Editing a minibinder against SecB

The target is the protein-export protein SecB from Thalassospira.

Target sequence: MADENTTGAEGAAEQQQQPAANPITIHTQYIKDLSFENPNAPESVALQQQPKINIDVDVEARTTQDQKLHEVTIKINVKADVADKVAFIAELQYGAVVTLNVSDEHRLPVLMIEVPRLLFPYVRKIIADLTADGGFPPLMMQQIDFADLFRKKFAKKMEGQPAGNA

Starting binder sequence: QSFKEWVKSRAREYVEEILEILKRKGGNNEKAIKIAKEALKYIKLLLENVSKYSREEAMMILQFLRAMINEIEAQ

Structure prediction before any mutation:
């Protein structure tokens, strides 16, 4: 969008919103790991029945060596079965390097929830393309509730961790 | 010591924030209420055990609570 008509024509823009500092800057994105297995080809490709799809999703975040940057990784594991035989297995680890401009209390929520939301369209496309290239109908992943994922992951950590024992 | 008092103060502010959000949403948002009850449970746990948590553990719990509060707001 050309801001020149809204900002450069000051009298025409009734309200000009000053840019807030971006809370998230994504510097780069990349595939860290990608695999596809079709161990029962060619028979698996000719199957007419819909496979039973099991998808596991995980998110990890870490601070990089220079301590300024965070890497967020979405991990996807897909297993498709037909009649108790493997149709395909797909694995993806998709990463991004980000910087944050948020208060300390927001850092982990942003890394574990907001950044994965921003990355997910790319993950969805990669998985769809990978399964299509594998000879199957493209797997279009549904929307992921990353807030719920983080809440459940943290709850499990709290149940397994005695207070005050480090 | 001032860190522990700061954590207690933030936790109490989070209770107030949760209650304000629920007030704005009205009393019939069942999902918001469920998440709020869970958040209040972790706030109680934090307040009861603040002396036992390391600085890193307390900050992680506060960040988790921030995520839950944002989720309540989004309902």
């Amino acid at each position: 969008m050309a801001d020149e008509n809204t900002t450069g024509a000051e009298g025409a823009a009734e309200q000009q919103q000053q840019p807030a500092a971006n809370p998230i800057t994504i510097h780069t994105q990349y595939i860290k790991d990608l695999s596809f297995e079709n161990p029962n080809a060619p028979e698996s490709v000719a199957l007419q029945q819909q496979p039973k799809i099991n998808i596991d999703v995980d998110v990890e975040a870490r601070t990089t060596q220079d301590q300024k940057l965070h890497e967020v990784t979405i991990k996807i594991n897909v297993k498709a079965d037909v009649a108790d035989k493997v149709a395909f297995i797909a694995e993806l680890q998709y990463g991004a390097v980000v910087t944050l401009n948020v208060s300390d209390e927001h850092r982990l929520p942003v890394l574990m929830i907001e950044v994965p939301r921003l990355l997910f369209p790319y993950v969805r496309k990669i998985i769809a393309d990978l399964t299509a290239d594998g000879g199957f109908p493209p797997l279009m992943m549904q929307q992921i509730d990353f807030a719920d994922l983080f809440r459940k992951k943290f709850a499990k950590k709290m149940e397994g961790q005695p207070a005050g024992n480090a | 010591q001032s860190f522990k008092e700061w954590v207690k103060s933030r936790a109490r502010e989070y209770v107030e924030e949760i209650l304000e959000i629920l007030k704005r949403k009205g009393g019939n948002n069942e999902k918001a209420i469920k998440i709020a009850k869970e958040a209040l449970k972790y706030i109680k746990l934090l307040l009861e055990n603040v002396s036992k948590y390391s600085r890193e553990e307390a900050m992680m719990i506060l960040q988790f609570l921030r995520a839950m509060i944002n989720e309540i707001e989004a309902q």

All structures and binding changes described here are computed predictions, not experimental observations.

The first design changes binder Lys52 to Asp, Met60 to Glu and Ala67 to Phe. The combination is predicted to be about neutral for binding. On the binder's third helix, Glu60 keeps methionine's contact with target Phe154, reaches Leu108 and forms a salt bridge with Lys157. Phe67 rests on target Pro109 and Phe150, as alanine does, and adds Ile113 and Ala147. Asp52 gives up only a faint contact. Elsewhere, the hydrogen bond from binder Tyr14 to target Glu105 and the salt bridge from binder Glu38 to target Arg151 disappear, so gains and losses may cancel. The starting sequence remains the working design, the one on which new edits are made.

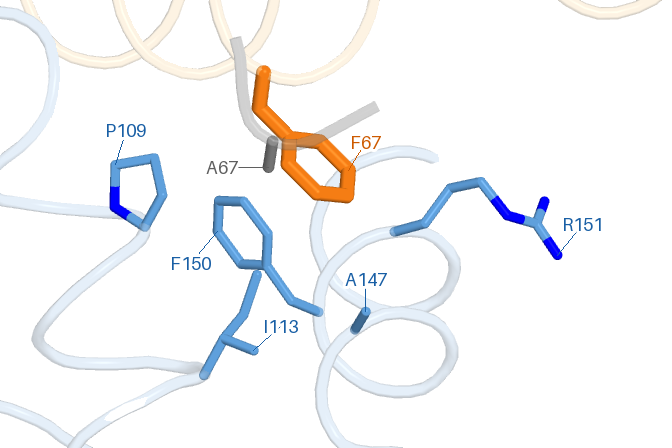
Binder Ala67 to Phe, with the old side chain in gray, the new one in orange, and target Pro109, Ile113, Ala147, Phe150 and Arg151 in blue. The close-ups each come from a single predicted structure, whose polar contacts are dashed; the text counts only contacts that most of the models share.

The next design pairs Lys34 to Glu with Met60 to Glu. The prediction is enhanced binding. Position 34, on the binder's second helix, has no lasting target contact in either form. Glu60 again lies against target Phe154 while pairing with Lys157. Glutamate plausibly suits this spot because its methylene groups can cover the ring while its carboxylate meets the lysine, although the two edits are not tested separately. Both enter the working design.

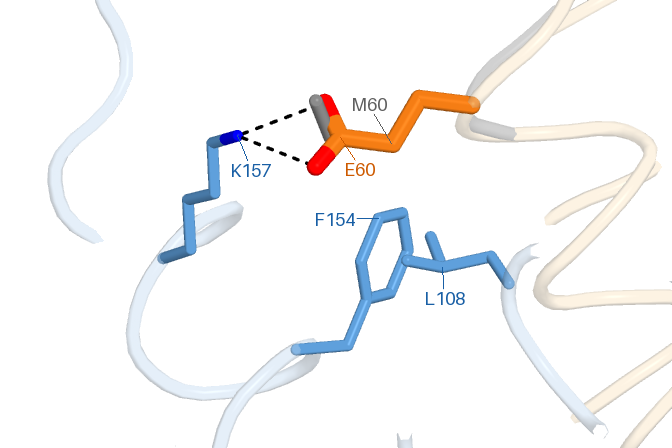
Binder Met60 to Glu beside target Leu108, Phe154 and Lys157.

Now take Tyr14 to Leu, Ile35 to Arg and Lys52 to Ile. This design is expected to bind less tightly than the working design. On the first helix, Leu14 cannot make tyrosine's hydrogen bond and hardly reaches target Glu105. Arg35 lies against target Arg151, as isoleucine does, but brings two positive charges together. Ile52 loses a glancing contact with target Gly164. Repulsion and the looser contact with Glu105 are both reasonable explanations. The edits are dropped.

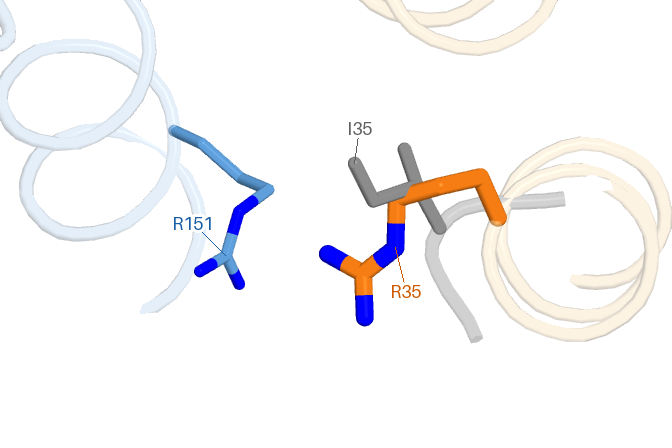
Binder Ile35 to Arg beside target Arg151.

Another design carries Ile43 to Val, Lys52 to Asp and Asn70 to Ile. Against the working design, it wins on predicted affinity. Both before and after, binder position 43 makes no steady contact, 52 only grazes target Gly164, and 70 only grazes target His106. The contacts do not explain the gain. All three edits are carried forward.

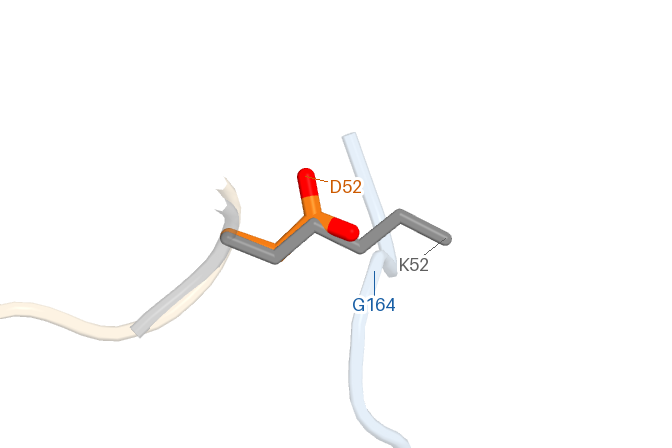
Binder Lys52 to Asp near target Gly164.

With Asn49 to Lys and Ala67 to Phe, modelled binding trails that of the working design by a wide margin. Lys49 loses asparagine's contact with target Ala163. Phe67 spreads beyond target Pro109 and Phe150 onto Ile113 and Arg151, while binder Ile35 and Glu38 stop packing against that arginine. The large ring may disturb its neighbours, though the loss at position 49 could also matter. Neither edit is kept.

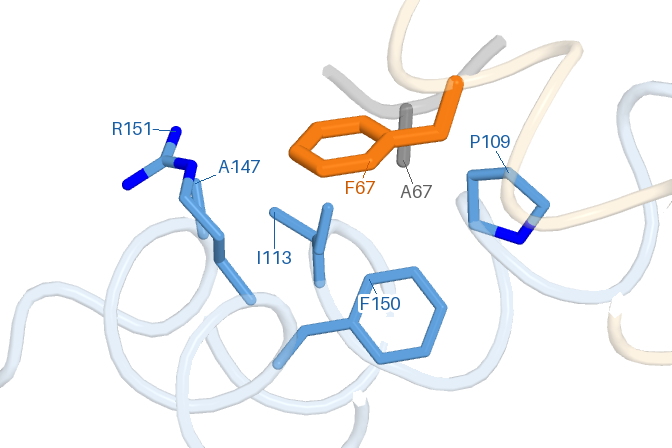
Binder Ala67 to Phe among target Pro109, Ile113, Ala147, Phe150 and Arg151.

Changing Leu45 to Trp and Glu60 to Asp is predicted to hurt binding badly. Trp45 settles against target Met158 and Pro162, where leucine makes only light contacts. Asp60 retains the salt bridge with target Lys157 but, one methylene shorter, no longer rests on Phe154. This suggests that charge alone is not enough at position 60, although the bulky tryptophan may carry its own cost. The working design is unchanged.

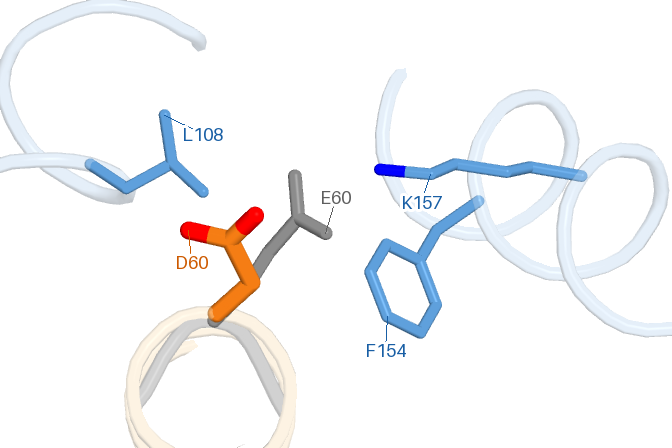
Binder Glu60 to Asp with target Leu108, Phe154 and Lys157.

Consider Glu38 to Tyr with Ile61 to Val. The predicted result is reduced binding. Tyr38 still leans on target Arg151, but a neutral ring cannot replace glutamate's salt bridge, and binder Ile35 also loses contact with the arginine. Position 61 brushes target Phe154 and Met158 either way, so the missing charge pair seems the likelier cause. Both edits are set aside.

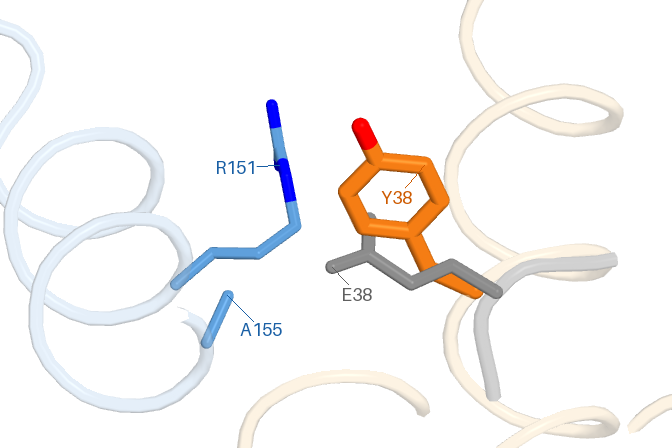
Binder Glu38 to Tyr with target Arg151 and Ala155.

The next design combines Arg10 to Gly, Ile35 to His and Glu71 to Leu. It is expected to bind far less tightly than the working design. Before the edits, Arg10 forms a salt bridge with target Glu105, Ile35 rests on target Arg151, and Glu71 pairs with that arginine while touching Ala147. The variant cannot be placed reliably on the target, so its contacts are unknown. Removing two salt-bridging side chains is a plausible cause, and glycine may also weaken the first helix. Nothing is kept.

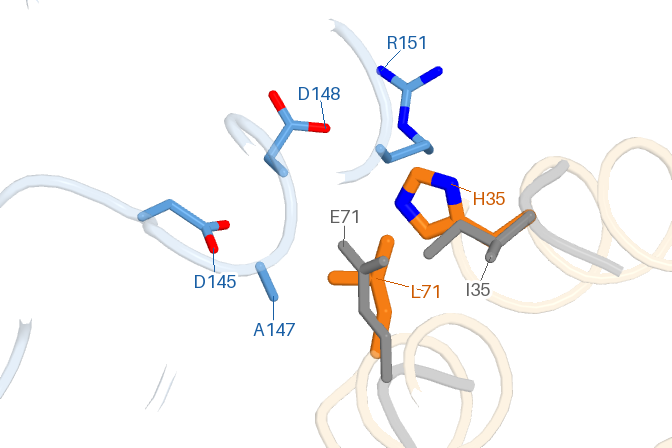
Binder Glu71 to Leu and Ile35 to His with target Asp145, Ala147, Asp148 and Arg151.

Now come Tyr14 to Met, Ile21 to Ala and Phe64 to Gln. Against the working design, this one wins on predicted affinity by a large margin. Met14 packs against target Glu105 in place of the hydrogen bond, and position 21 has no steady contact in either form. Gln64 keeps phenylalanine's contacts with target Phe150 and Phe154 but leaves Arg151. Meanwhile binder Lys31 gains a salt bridge with target Asp148, binder Tyr42 reaches Phe154, and binder Gln63 trades Asp104 for Pro109. A slimmer, polar residue at 64 may let the surrounding side chains fit better, but no single edit can be credited. All three join the working design.

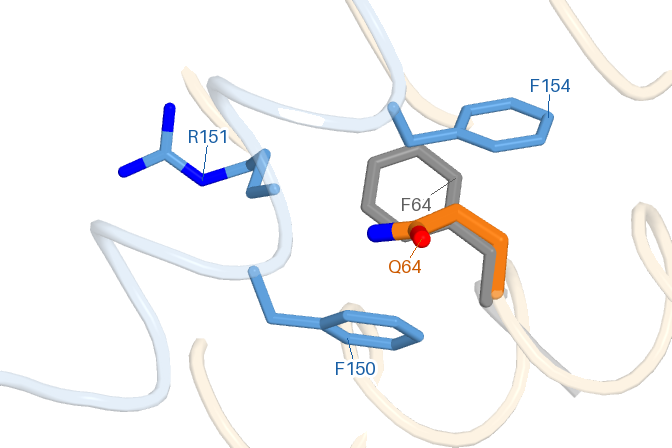
Binder Phe64 to Gln beside target Phe150, Arg151 and Phe154.

With Arg10 to Tyr and Leu62 to Tyr, computed binding falls far behind that of the working design. Tyr10 keeps only a faint contact with target Glu105 where arginine forms a salt bridge, and Tyr62 loses leucine's slight touch on the same residue. Binder Arg66 also stops packing there, although binder Met59 moves in. The acidic side chain probably needs its positive partners. The edits are discarded.

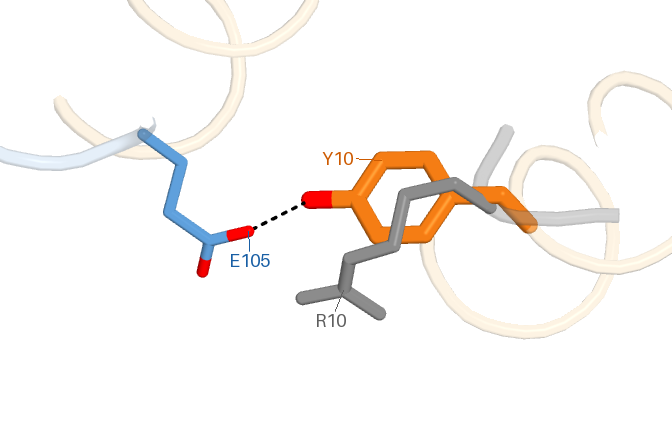
Binder Arg10 to Tyr beside target Glu105.

Changing Tyr53 to Gln, Gln64 to Tyr and Met68 to Glu is predicted to hurt binding severely. Gln53, in a binder loop, loses a marginal contact with target Met158. Tyr64 stays on target Phe154 but exchanges Phe150 for Arg151, and Glu68 replaces methionine's packing on that arginine with a salt bridge. At the same time, binder Glu38 and Lys31 lose their bridges to target Arg151 and Asp148. The new charge pair apparently cannot make up for the disrupted network. The working design stands.

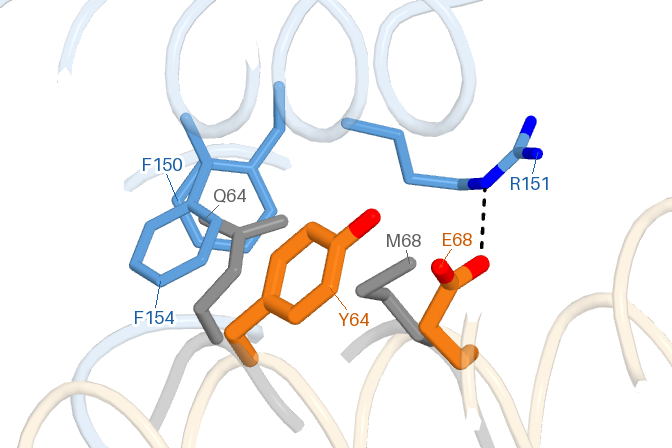
Binder Gln64 to Tyr and Met68 to Glu with target Phe150, Arg151 and Phe154.

Next, look at Glu60 to Ala, Ala67 to Pro and Ile70 to Val. The prediction is sharply reduced binding. No trustworthy arrangement of the complex emerges, so only the old contacts can guide us. Alanine at 60 removes the side chain that engages target Phe154 and Lys157. Proline, lacking a backbone amide hydrogen, may distort the third helix where it meets target Pro109 and Phe150. Ile70 has only a light touch on target His106 to lose. None of the edits is retained.

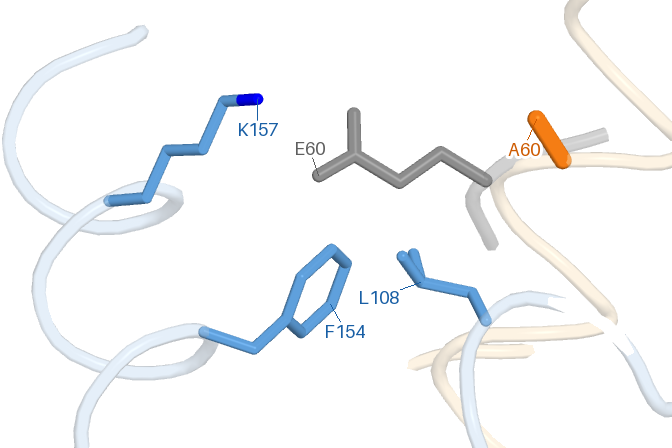
Binder Glu60 to Ala, overlaid on the earlier design's pose, with target Leu108, Phe154 and Lys157.

A design with Glu38 to Leu, Leu45 to Phe and Leu62 to Asn is expected to bind much less tightly than the working design. Its position on the target is also uncertain. Leu38 cannot form glutamate's salt bridge with target Arg151. The original leucines at 45 and 62 scarcely meet the target, so their replacements might act through the binder's own fold, but that is conjecture. These edits are dropped.

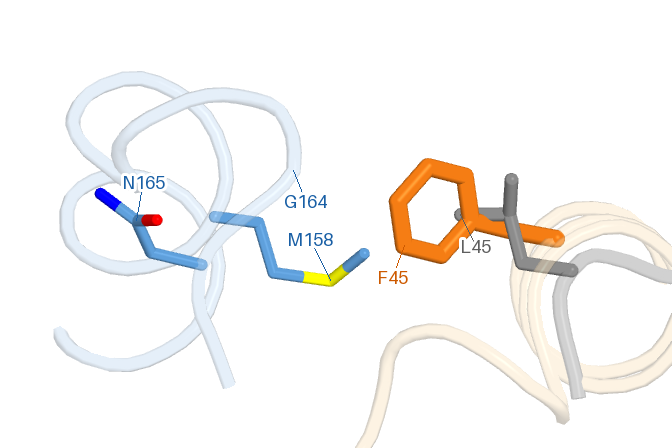
Binder Leu45 to Phe near target Met158, Gly164 and Asn165.

With Leu45 to Ile, Gln64 to Phe and Ala67 to Phe, modelled binding lags far behind that of the working design. Position 45 remains at the fringe, near target Met158. Both new rings keep the old contacts and extend onto target Arg151, with Phe67 also reaching Ile113 and Ala147. Yet binder Ile35 leaves Arg151, and binder Lys31 loses its bridge to target Asp148. Crowding around the arginine may outweigh the added hydrophobic contact. The working design stays.

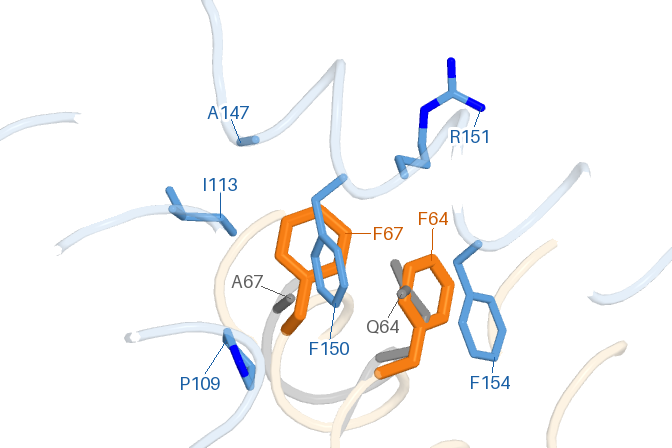
Binder Ala67 to Phe and Gln64 to Phe among target Pro109, Ile113, Ala147, Phe150, Arg151 and Phe154.

Changing Glu60 to Phe, Gln64 to Phe and Met68 to Leu is predicted to hurt binding greatly. Phe60 covers target Leu108, Phe154 and Lys157 but forfeits the salt bridge. Leu68 rests on target Arg151, as methionine does. Phe64 again reaches that arginine, and again binder Lys31 and Ile35 lose their respective holds on Asp148 and Arg151. Both the missing charge and the ring at 64 may contribute. The edits are not adopted.

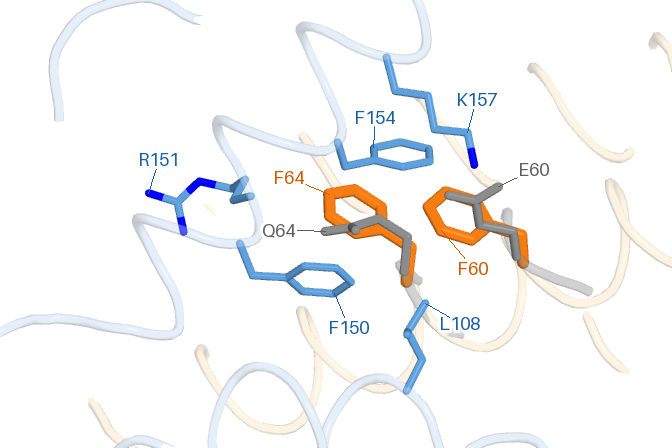
Binder Glu60 to Phe and Gln64 to Phe with target Leu108, Phe150, Arg151, Phe154 and Lys157.

The best design overall therefore carries Tyr14 to Met, Ile21 to Ala, Lys34 to Glu, Ile43 to Val, Lys52 to Asp, Met60 to Glu, Phe64 to Gln and Asn70 to Ile. It is predicted to bind far better than the starting design, and its interface is modelled with confidence.

Final binder sequence: QSFKEWVKSRAREMVEEILEALKRKGGNNEKAIEIAKEALKYVKLLLENVSDYSREEAMEILQQLRAMIIEIEAQ

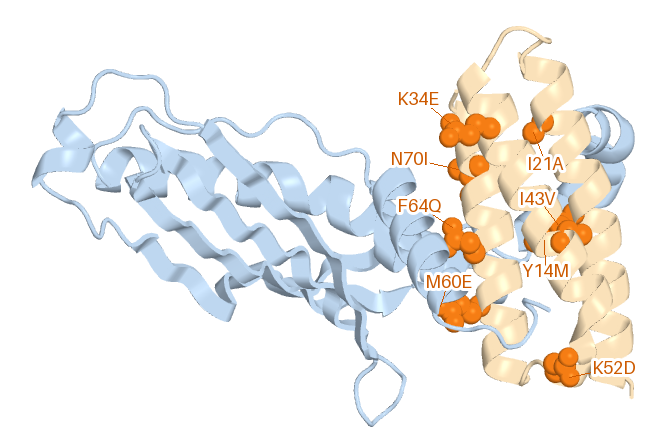
The whole final complex, with the target in pale blue, the binder in pale orange and the side chains that differ from the start as orange spheres.

Against this target, the predictions favor a binder whose third helix lays modest side chains across the hydrophobic patch of target Leu108, Pro109, Phe150 and Phe154. Glutamines at binder positions 63 and 64 and alanine at 67 do this job, with binder Tyr42 covering target Phe154 and Met158. Glutamate is preferred at 60, where it supplies both packing on Phe154 and a charge partner for Lys157.

Around that patch, the predictions favor complementary charges backed by packing. Target Glu105 is met by binder Arg10, Arg66 and Met14, and target Asp148 by binder Lys31. Target Arg151 pairs with binder Glu38 and Glu71 and is flanked by the nonpolar Ile35 and Met68.

They disfavor removing those salt bridges, shortening the acid at 60, placing a positive charge at 35 or a proline at 67, and filling 64 or 67 with aromatic rings, even when the rings add contacts. Because every design changes several residues at once, each of these preferences is an inference from combined edits.